Mutations in an antibody Fv against a Lachnospiraceae bacterium bacteriocin

Target bacteriocin: MSEEKKVLNNEELASANGGYGEGSGFYMTVGNCNGSYLALRPQPLWDQYNEIARLYPGYQVFTYGAMQNGTGLNGTPCTYRYVNFNGIWGWANASFLY

Starting Fv, numbered sequentially along each chain: VH: QVQLQESGPGLVKPSETLSLTCTVSGGSIKSGRYEWGWIRQPPGKGLEWIGSIFGTGFTFYNPSLKSRVTISVDTSKNQFSLKMNSMTAADTAVYYCARLDYLVLDEPIVLLVAAFAYWGQGTLVTVSS VL: QSALTQPPSVSGAPGQRVAISCTGSSANSGGISYVHWYQQLPRTAPKLLIYGKSNRASGVPDRFSGSQSGTSASLVITGLQPEDEADYFCQSLEPPSPYLVFGTGTKVTVL

Predicted starting complex, target first:
């Protein structure tokens, strides 16, 4: 259990710019996960069975800055960032990225 | 083993709406861990991704087609569908449905990559008067 | 549509080696996505061949191998067989987006 929450569909976040971030991008670091890890997911949606990577504190991820509101643990609102880890793109709870 | 089968009309008149359905057997579309895609291929040409949907209803669309494409899921029938408005001759193509699987890249750690592991046979859609 | 550029055709005699390149646009090194490869035999659907730059899908013979360095990927067929005559497509993501993009396609001809 590592994550926080918000609900949105991807069309509401992406509609103004039509995209998932711009520019040359930047690295962020995975912060404290309360003894656990930050999951990378195919959707901005918490589901215990949809994890595509496990990001441990200190890991570096790359992003062009895109964020999207979605659903966290127990259906609570959560903001996700679209990030690359080791060649894999997915959504991670933005509150654990610094 | 999962199988995908496209169904729908093979002929569509210009300006009309294409409606295709992909029926999934041997696996569940309700699972949130698979992405279900539509891909097309004009005769003698390359592959173009149209869009994808998850069993949750979350969608991605090719931005060049987004204004006239809707992809939907019916979990009770284990199906997902494509509607494409305002068809023209340029839309004549074989239309495929496919499942994007998350495949193990590195076994000692959880690291999965997404690739289209299962494809339907394809259905030719011709746009003609 | 974004470009993953492939040569339109390559050819070789049976037993020979052929290589197919797949070149994406420039991208920040942190934003590079894995490349996958599909084989499309005449009048059939594509079939997953290589995923995650170098992993063979189930049932794919050892003579198919993949590699990737940065935005450039390569599919190599050694010991070319007549049944390898097909179209080959690479595929990746179009960053900064989750949009899927296929390469322009390469026809392999066995002489």
């Amino acid at each position: 259990m590592s994550e926080e929450k918000k609900v949105l569909n991807n069309e509401e976040l992406a509609s103004a710019n039509g995209g998932y971030g711009e520019g040359s991008g930047f690295y962020m670091t995975v912060g404290n996960c309360n003894g656990s890890y930050l999951a990378l997911r195919p959707q901005p949606l918490w589901d215990q069975y949809n994890e595509i990577a496990r990001l441990y504190p200190g890991y570096q991820v790359f992003t062009y800055g895109a964020m999207q509101n979605g659903t966290g643990l127990n259906g609570t609102p959560c903001t996700y960032r679209y990030v690359n880890f080791n060649g894999i793109w997915g959504w991670a709870n933005a509150s654990f990225l610094y | 083993q999962v199988q995908l089968q496209e169904s729908g009309p093979g002929l569509v008149k210009p300006s009309e709406t294409l409606s295709l359905t992909c029926t999934v057997s041997g696996g569940s579309i309700k699972s949130g861990r698979y992405e279900w895609g539509w891909i097309r291929q004009p005769p003698g040409k390359g592959l173009e991704w149209i869009g994808s949907i998850f069993g949750t209803g979350f969608t991605f669309y090719n931005p060049s087609l987004k204004s006239r494409v809707t992809i939907s899921v019916d979990t009770s029938k284990n199906q997902f569908s494509l509607k494409m408005n305002s068809m023209t001759a340029a839309d004549t193509a074989v239309y495929y449905c496919a499942r994007l699987d998350y495949l193990v890249l590195d076994e000692p750690i959880v690291l999965l990559v997404a690739a289209f592991a299962y494809w339907g046979q394809g259905t030719l859609v011709t746009v003609s008067s | 549509q974004s470009a993953l550029t492939q040569p339109p055709s390559v050819s070789g005699a049976p037993g020979q080696r052929v290589a197919i390149s797949c070149t994406g646009s420039s991208a920040n090194s942190g934003g590079i996505s894995y490349v996958h490869w599909y084989q499309q035999l005449p009048r059939t659907a594509p079939k997953l061949l290589i995923y995650g730059k170098s992993n063979r899908a189930s049932g794919v013979p050892d003579r198919f191998s993949g590699s990737q360095s940065g935005t450039s990927a390569s599919l190599v067929i050694t010991g070319l067989q007549p049944e390898d005559e097909a179209d080959y497509f690479c595929q990746s993501l179009e960053p900064p987006s989750p949009y899927l993009v296929f390469g322009t396609g390469t026809k392999v001809t066995v002489l």

All structures and outcomes here are computed predictions, not experimental measurements.

Design 1. The mutations are T to S at heavy-chain position 56, I to G at light-chain 32 and S to Y at light-chain 97. The old residues respectively hydrogen-bond to target Q43, bond through the backbone to target N84 and rest on target Y20. Set against the starting Fv, this variant is a stronger predicted binder and becomes the baseline. Both bonds persist, the light-chain G32 backbone adds one to target W89, and light-chain Y97 meets target A66. Glycine may let the loop settle closer, though its share of the gain is unknown.

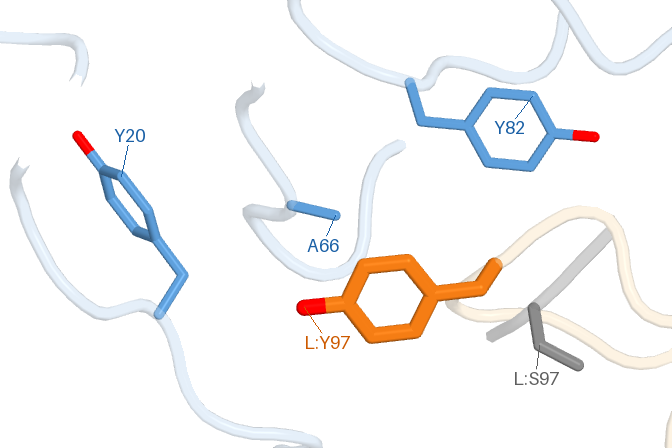
Light-chain S to Y at 97 near target Y20, A66 and Y82, with the old side chain gray, the new one orange and target residues blue. Only one of the repeated predictions is pictured each time, with dashes for its possible hydrogen bonds; the text goes by what most predictions agree on, which may be fewer bonds.

Design 2. L to M at heavy-chain position 111 accompanies Y to S at light-chain 34. The leucine touches target F85 and I88, while the tyrosine covers target G87 and I88 and hydrogen-bonds to the N86 backbone. Predicted affinity decreases relative to the baseline. Methionine keeps the leucine's contacts and serine bonds to target G87, but light-chain G32 loses its bond to target W89. Removing the tyrosine's bulk may be the cost.

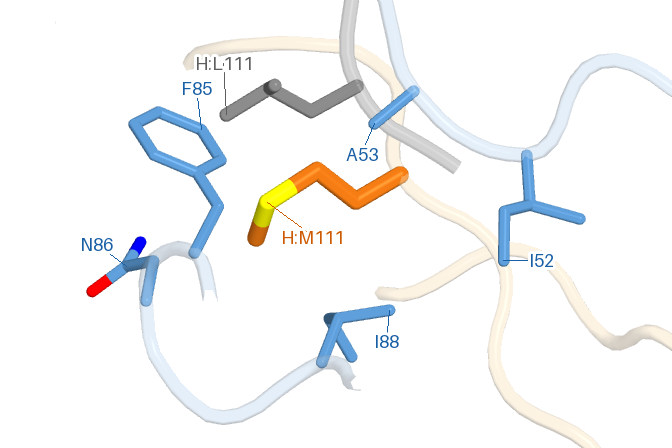
Heavy-chain L to M at 111, with target I52, A53, F85, N86 and I88.

Design 3. This combines F to Y at heavy-chain position 54, F to L at heavy-chain 58 and G to S at light-chain 30. The first phenylalanine lies against target P42 and Q43, the second against P44 and Q68, and the glycine grazes the target. With these mutations, binding is expected to weaken greatly. The Fv docks differently, with heavy-chain Y54 at target A53 and R54, and heavy-chain L58 at target F85 and N86. The original rings probably help set its orientation.

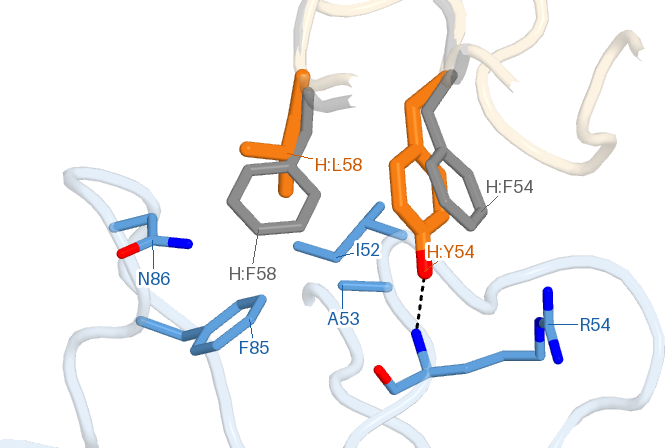
Heavy-chain F to Y at 54 and F to L at 58 near target A53, R54, F85 and N86, with the old binder overlaid on the new pose.

Design 4. The heavy chain takes G to N at position 32 and F to Y at 58, and the light chain L to F at 93. The glycine makes only glancing contact, the phenylalanine touches target P44 and Q68, and the leucine touches target Y82 and W89. Together they are a large setback for predicted binding. Asparagine bonds to target Q43 and D47, tyrosine trades target Q68 for V7, and light-chain F93 scarcely reaches the leucine's partners. Poorer packing may outweigh the added bonds.

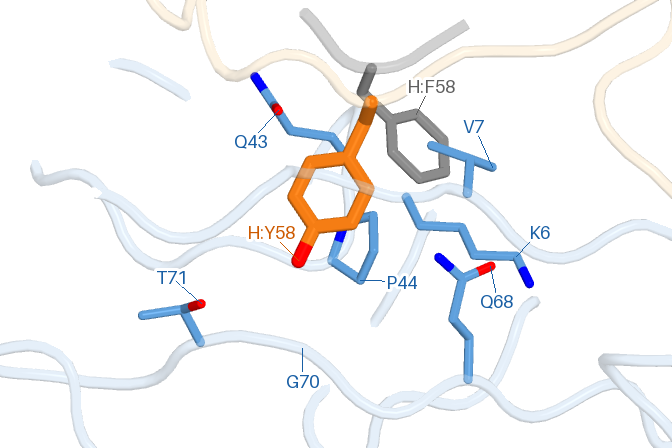
Heavy-chain F to Y at 58 near target V7, Q43, P44 and Q68.

Design 5. L to Y at heavy-chain position 105 joins P to I at light-chain 95. The leucine brushes target I88, and the proline sits against target Y64 and W89. The pair is predicted to be highly detrimental to binding. Tyrosine finds no lasting contact. Isoleucine keeps the proline's partners, but light-chain S33 loses its bond to target W89 and light-chain L93 leaves target Y82. Proline's rigidity may keep these neighbours positioned.

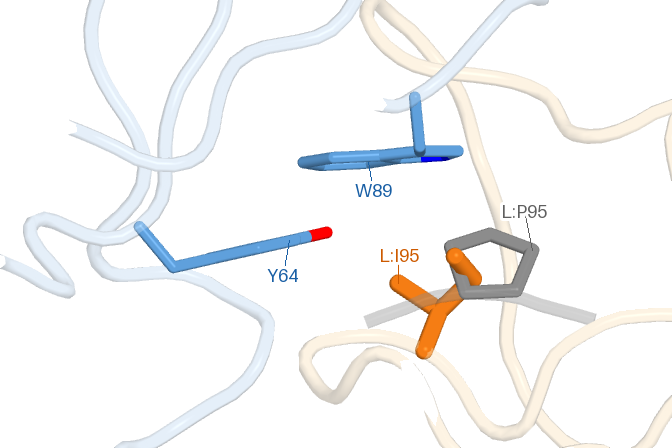
Light-chain P to I at 95, with target Y64 and W89.

Design 6. The light chain takes Y to S at position 34 and P to F at 96. The tyrosine engages target N86, G87 and I88, and the proline touches target Y64. Against the baseline, this variant is a far weaker predicted binder. No reliable bound arrangement emerges, so contacts cannot explain the loss.

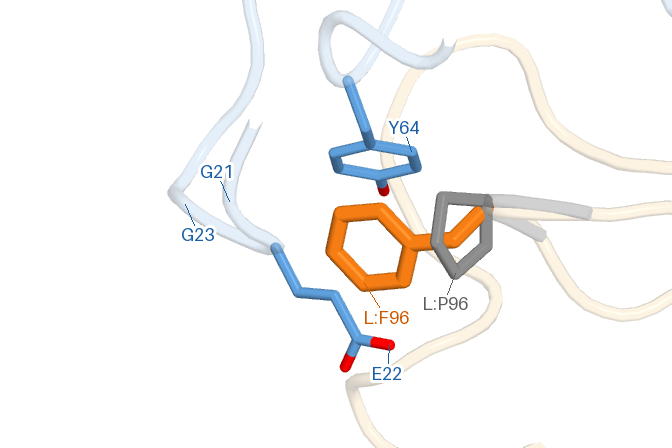
Light-chain P to F at 96, overlaid on the earlier pose near target E22, G23 and Y64.

Design 7. The light-chain mutations are S to F at position 33 and P to V at 98. The serine hydrogen-bonds to target W89, and the proline contacts target Y82 and W91. Computed affinity falls below the baseline. The Fv shifts, with valine retaining both contacts and phenylalanine only skimming target G87. Light-chain positions 32 and 33 both lose their bonds to target W89, a plausible cause.

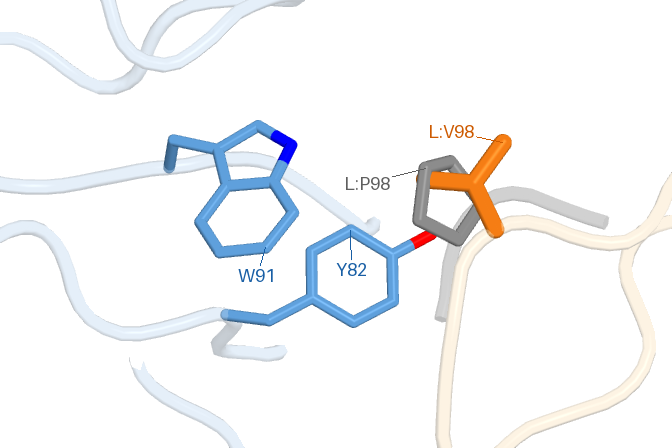
Light-chain P to V at 98 beside target Y82 and W91, with the old binder overlaid on the new pose.

Design 8. L to N at heavy-chain position 111 comes with P to L at light-chain 95. The old leucine lies on target F85 and I88, and the proline on target Y64 and W89. If both are introduced, binding is predicted to weaken sharply. The pose is uncertain, but a polar amide on a hydrophobic patch and a loosened loop could each contribute.

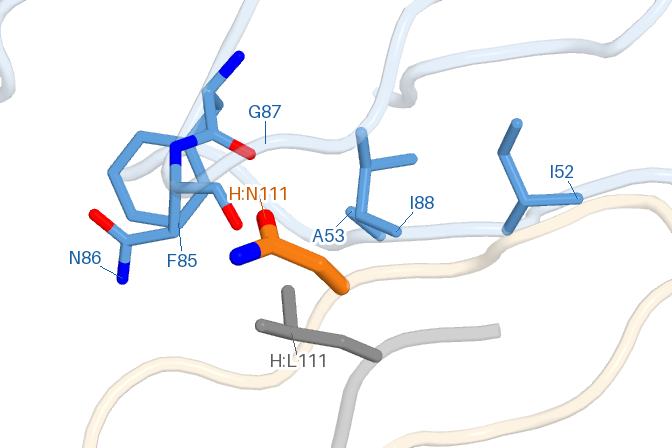
Heavy-chain L to N at 111, overlaid on the earlier pose near target F85, N86 and I88.

Design 9. This pairs L to T at heavy-chain position 112 with P to K at light-chain 95. The leucine holds target I52 through packing and a backbone-to-backbone hydrogen bond, while the proline meets target Y64 and W89. The combination is a major setback for modelled binding. No dependable pose results, perhaps because both mutations bring polar groups to largely nonpolar contacts.

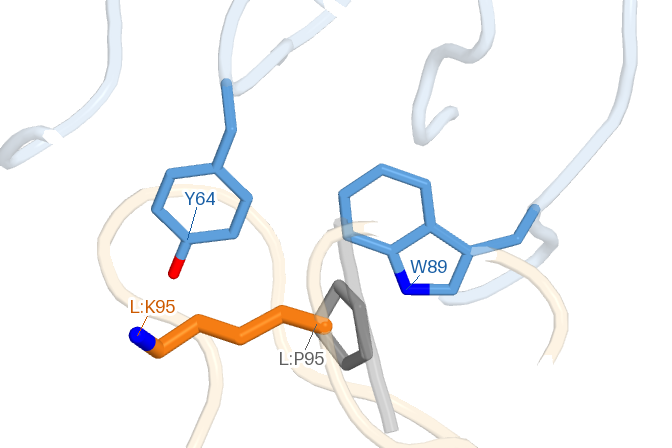
Light-chain P to K at 95, overlaid on the earlier pose beside target Y64 and W89.

Design 10. The mutations are E to G at heavy-chain position 107 and P to R at light-chain 96. The glutamate has no stable target contact, and the proline touches target Y64. The pair is predicted to benefit binding, and this design becomes the baseline. Arginine keeps the target Y64 contact and glycine makes none. Heavy-chain F58 regains target Q43 while some other packing is lost, so contacts do not clearly explain the gain. A more positive Fv may suit nearby acidic residues such as target E22.

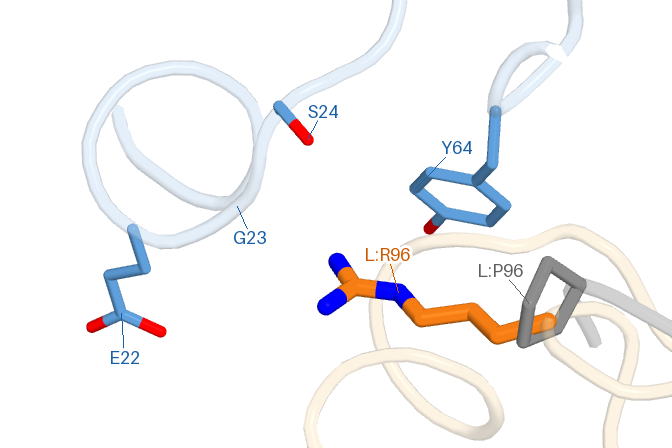
Light-chain P to R at 96, with target E22, G23, S24 and Y64.

Design 11. Y to F at heavy-chain position 102 accompanies S to H at light-chain 33. The tyrosine rests on target P42 and I52, and the serine bonds to target W89. This variant is a weaker predicted binder than the baseline. Phenylalanine preserves the packing, whereas histidine merely grazes target G87, making the serine's lost bond the likelier cause.

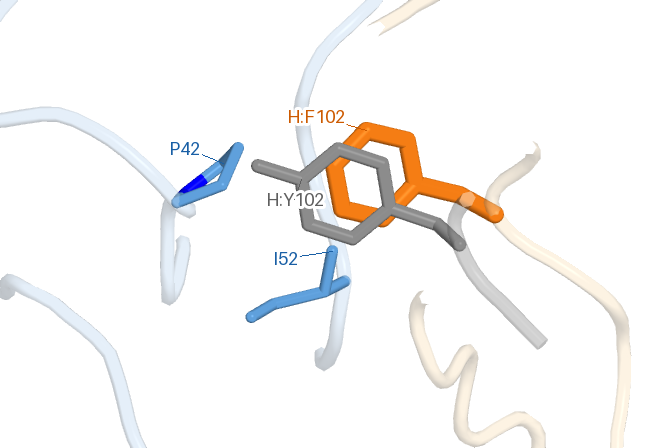
Heavy-chain Y to F at 102, with target P42 and I52.

Design 12. Y to I at heavy-chain position 102 joins P to M at light-chain 95. The tyrosine contacts target P42 and I52, and the proline target Y64 and W89. Predicted affinity drops far below the baseline. The Fv cannot be placed reliably, so a role for lost aromatic packing or loop rigidity remains conjecture.

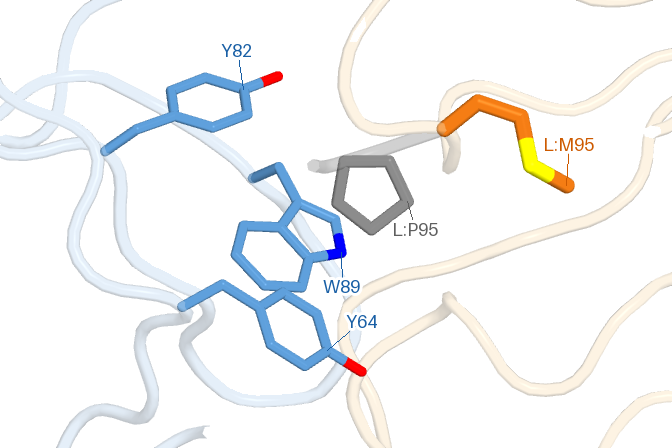
Light-chain P to M at 95, overlaid on the earlier pose near target Y64, Y82 and W89.

Design 13. The light chain takes G to A at position 31 and Y to L at 34. The glycine brushes target Y64, N84 and W89, while the tyrosine bonds to target N86 and covers G87 and I88. With both introduced, predicted binding stays about the same, and the baseline is kept. Alanine packs against target N84, leucine retains only target G87, and heavy-chain L111 gains target N86. The tyrosine's bond appears dispensable here, although the new packing may be compensating.

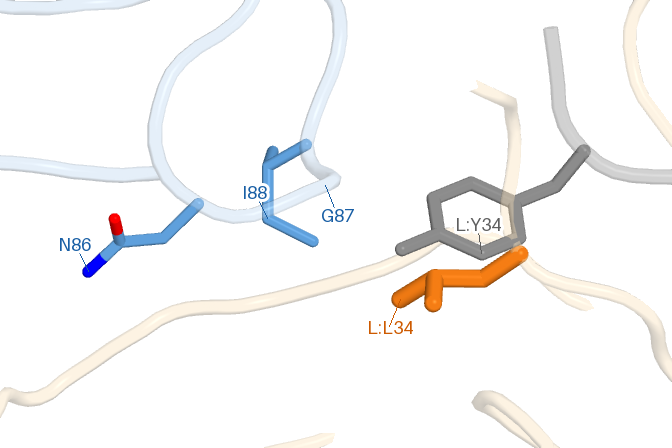
Light-chain Y to L at 34, with target N86, G87 and I88.

Design 14. This combines Y to V at heavy-chain position 102, S to I at light-chain 33 and P to I at light-chain 95. The tyrosine touches target P42 and I52, the serine bonds to target W89, and the proline lies on target Y64 and W89. The set is a severe setback for predicted binding. No trustworthy pose is found, possibly because both chains lose support at once.

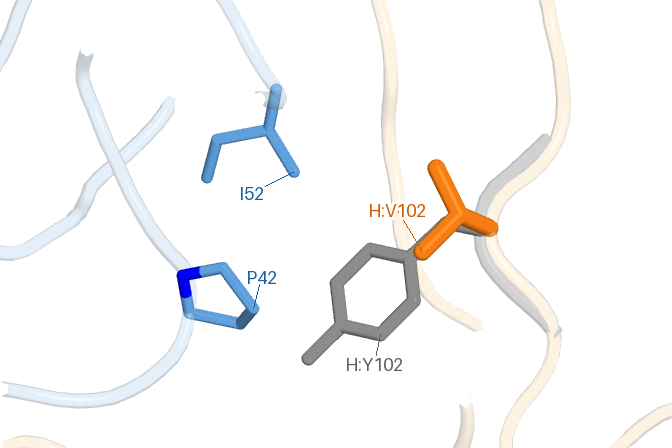
Heavy-chain Y to V at 102, overlaid on the earlier pose beside target P42 and I52.

Design 15. The heavy chain takes F to I at position 54 and S to L at 56, and the light chain Y to N at 34. The phenylalanine contacts target P42 and Q43, the serine bonds to Q43, and the tyrosine spans target N86 to I88. These mutations are expected to be detrimental to binding. Isoleucine keeps the ring's partners, leucine has no steady contact, and asparagine bonds to target G87. Losing the target Q43 bond or the aromatic bulk may be responsible.

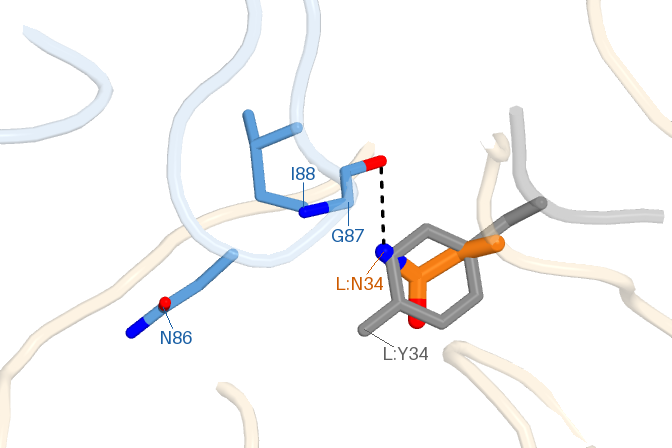
Light-chain Y to N at 34, with target N86, G87 and I88.

Design 16. F to Y at heavy-chain position 60 comes with P to I at light-chain 98. The phenylalanine lightly touches target P42 and W91, and the proline rests on target Y82. This variant is a stronger predicted binder and becomes the baseline. Tyrosine hydrogen-bonds to the target P42 backbone and to W91, while isoleucine spans target Y82 and W91. Heavy-chain R33 also gains target Y49. The added hydroxyl and the broader hydrophobic contact may both help.

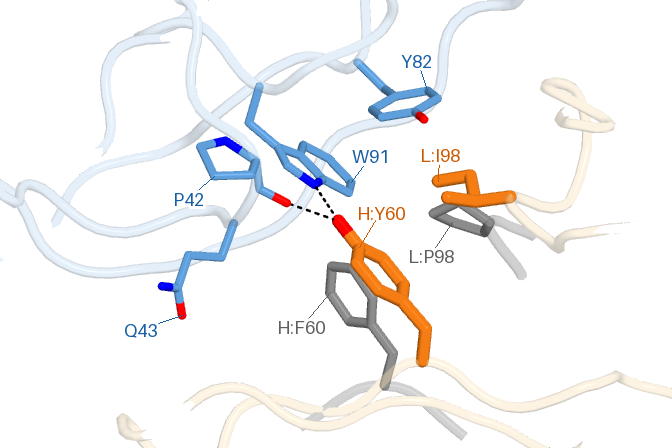
Heavy-chain F to Y at 60 and light-chain P to I at 98, with target P42, Q43, Y82 and W91.

Design 17. The mutations are V to T at heavy-chain position 113 and R back to P at light-chain 96. The valine touches target I88, and the arginine target Y64. Predicted affinity decreases greatly from the baseline. The Fv shifts, neither new residue holds a contact, and light-chain S33 and P95 lose target W89. Threonine's hydroxyl may suit target I88 poorly, and the reversion may undo part of design 10's gain.

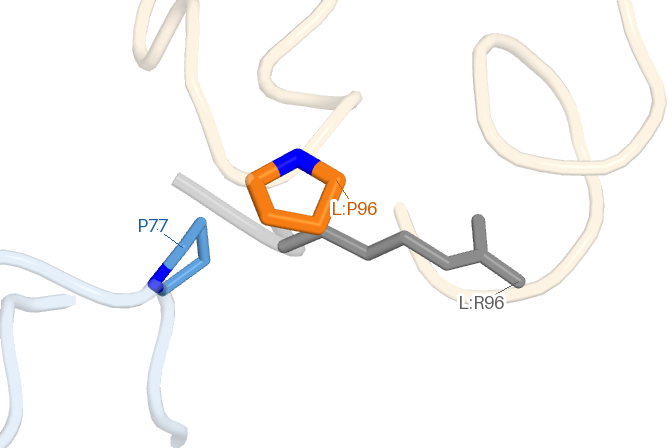
Light-chain R to P at 96 and target P77, with the old binder overlaid on the new pose.

Design 16 is the best overall, with a confidently modelled interface and far better predicted binding than the start. It carries the mutations of designs 1, 10 and 16.

Its sequence: VH: QVQLQESGPGLVKPSETLSLTCTVSGGSIKSGRYEWGWIRQPPGKGLEWIGSIFGSGFTYYNPSLKSRVTISVDTSKNQFSLKMNSMTAADTAVYYCARLDYLVLDGPIVLLVAAFAYWGQGTLVTVSS VL: QSALTQPPSVSGAPGQRVAISCTGSSANSGGGSYVHWYQQLPRTAPKLLIYGKSNRASGVPDRFSGSQSGTSASLVITGLQPEDEADYFCQSLEPRYIYLVFGTGTKVTVL

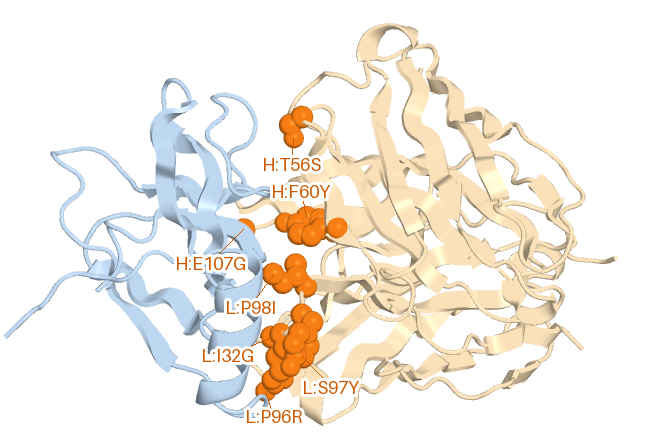
The final complex, with the target pale blue, the binder pale orange and side chains that differ from the start as orange spheres.

The predictions favor nonpolar packing supported by well-placed hydrogen bonds, although no mutation is tested alone. Around target P42 to P44, they favor aromatic rings at heavy-chain 54, 58 and 102, a small hydroxyl residue at 56, and a tyrosine at 60 that also bonds to target W91. Target I52, F85 and I88 suit aliphatic side chains at heavy-chain 111 to 113.

For the target's aromatic Y64, Y82, W89 and W91, the favored light chain has glycine at 32, serine at 33, leucine at 93, proline at 95, arginine at 96 and isoleucine at 98. Light-chain 34 appears to accept tyrosine or leucine against target G87. The predictions argue against replacing light-chain P95, enlarging light-chain S33, or putting small polar residues at light-chain 34 or heavy-chain 111 to 113.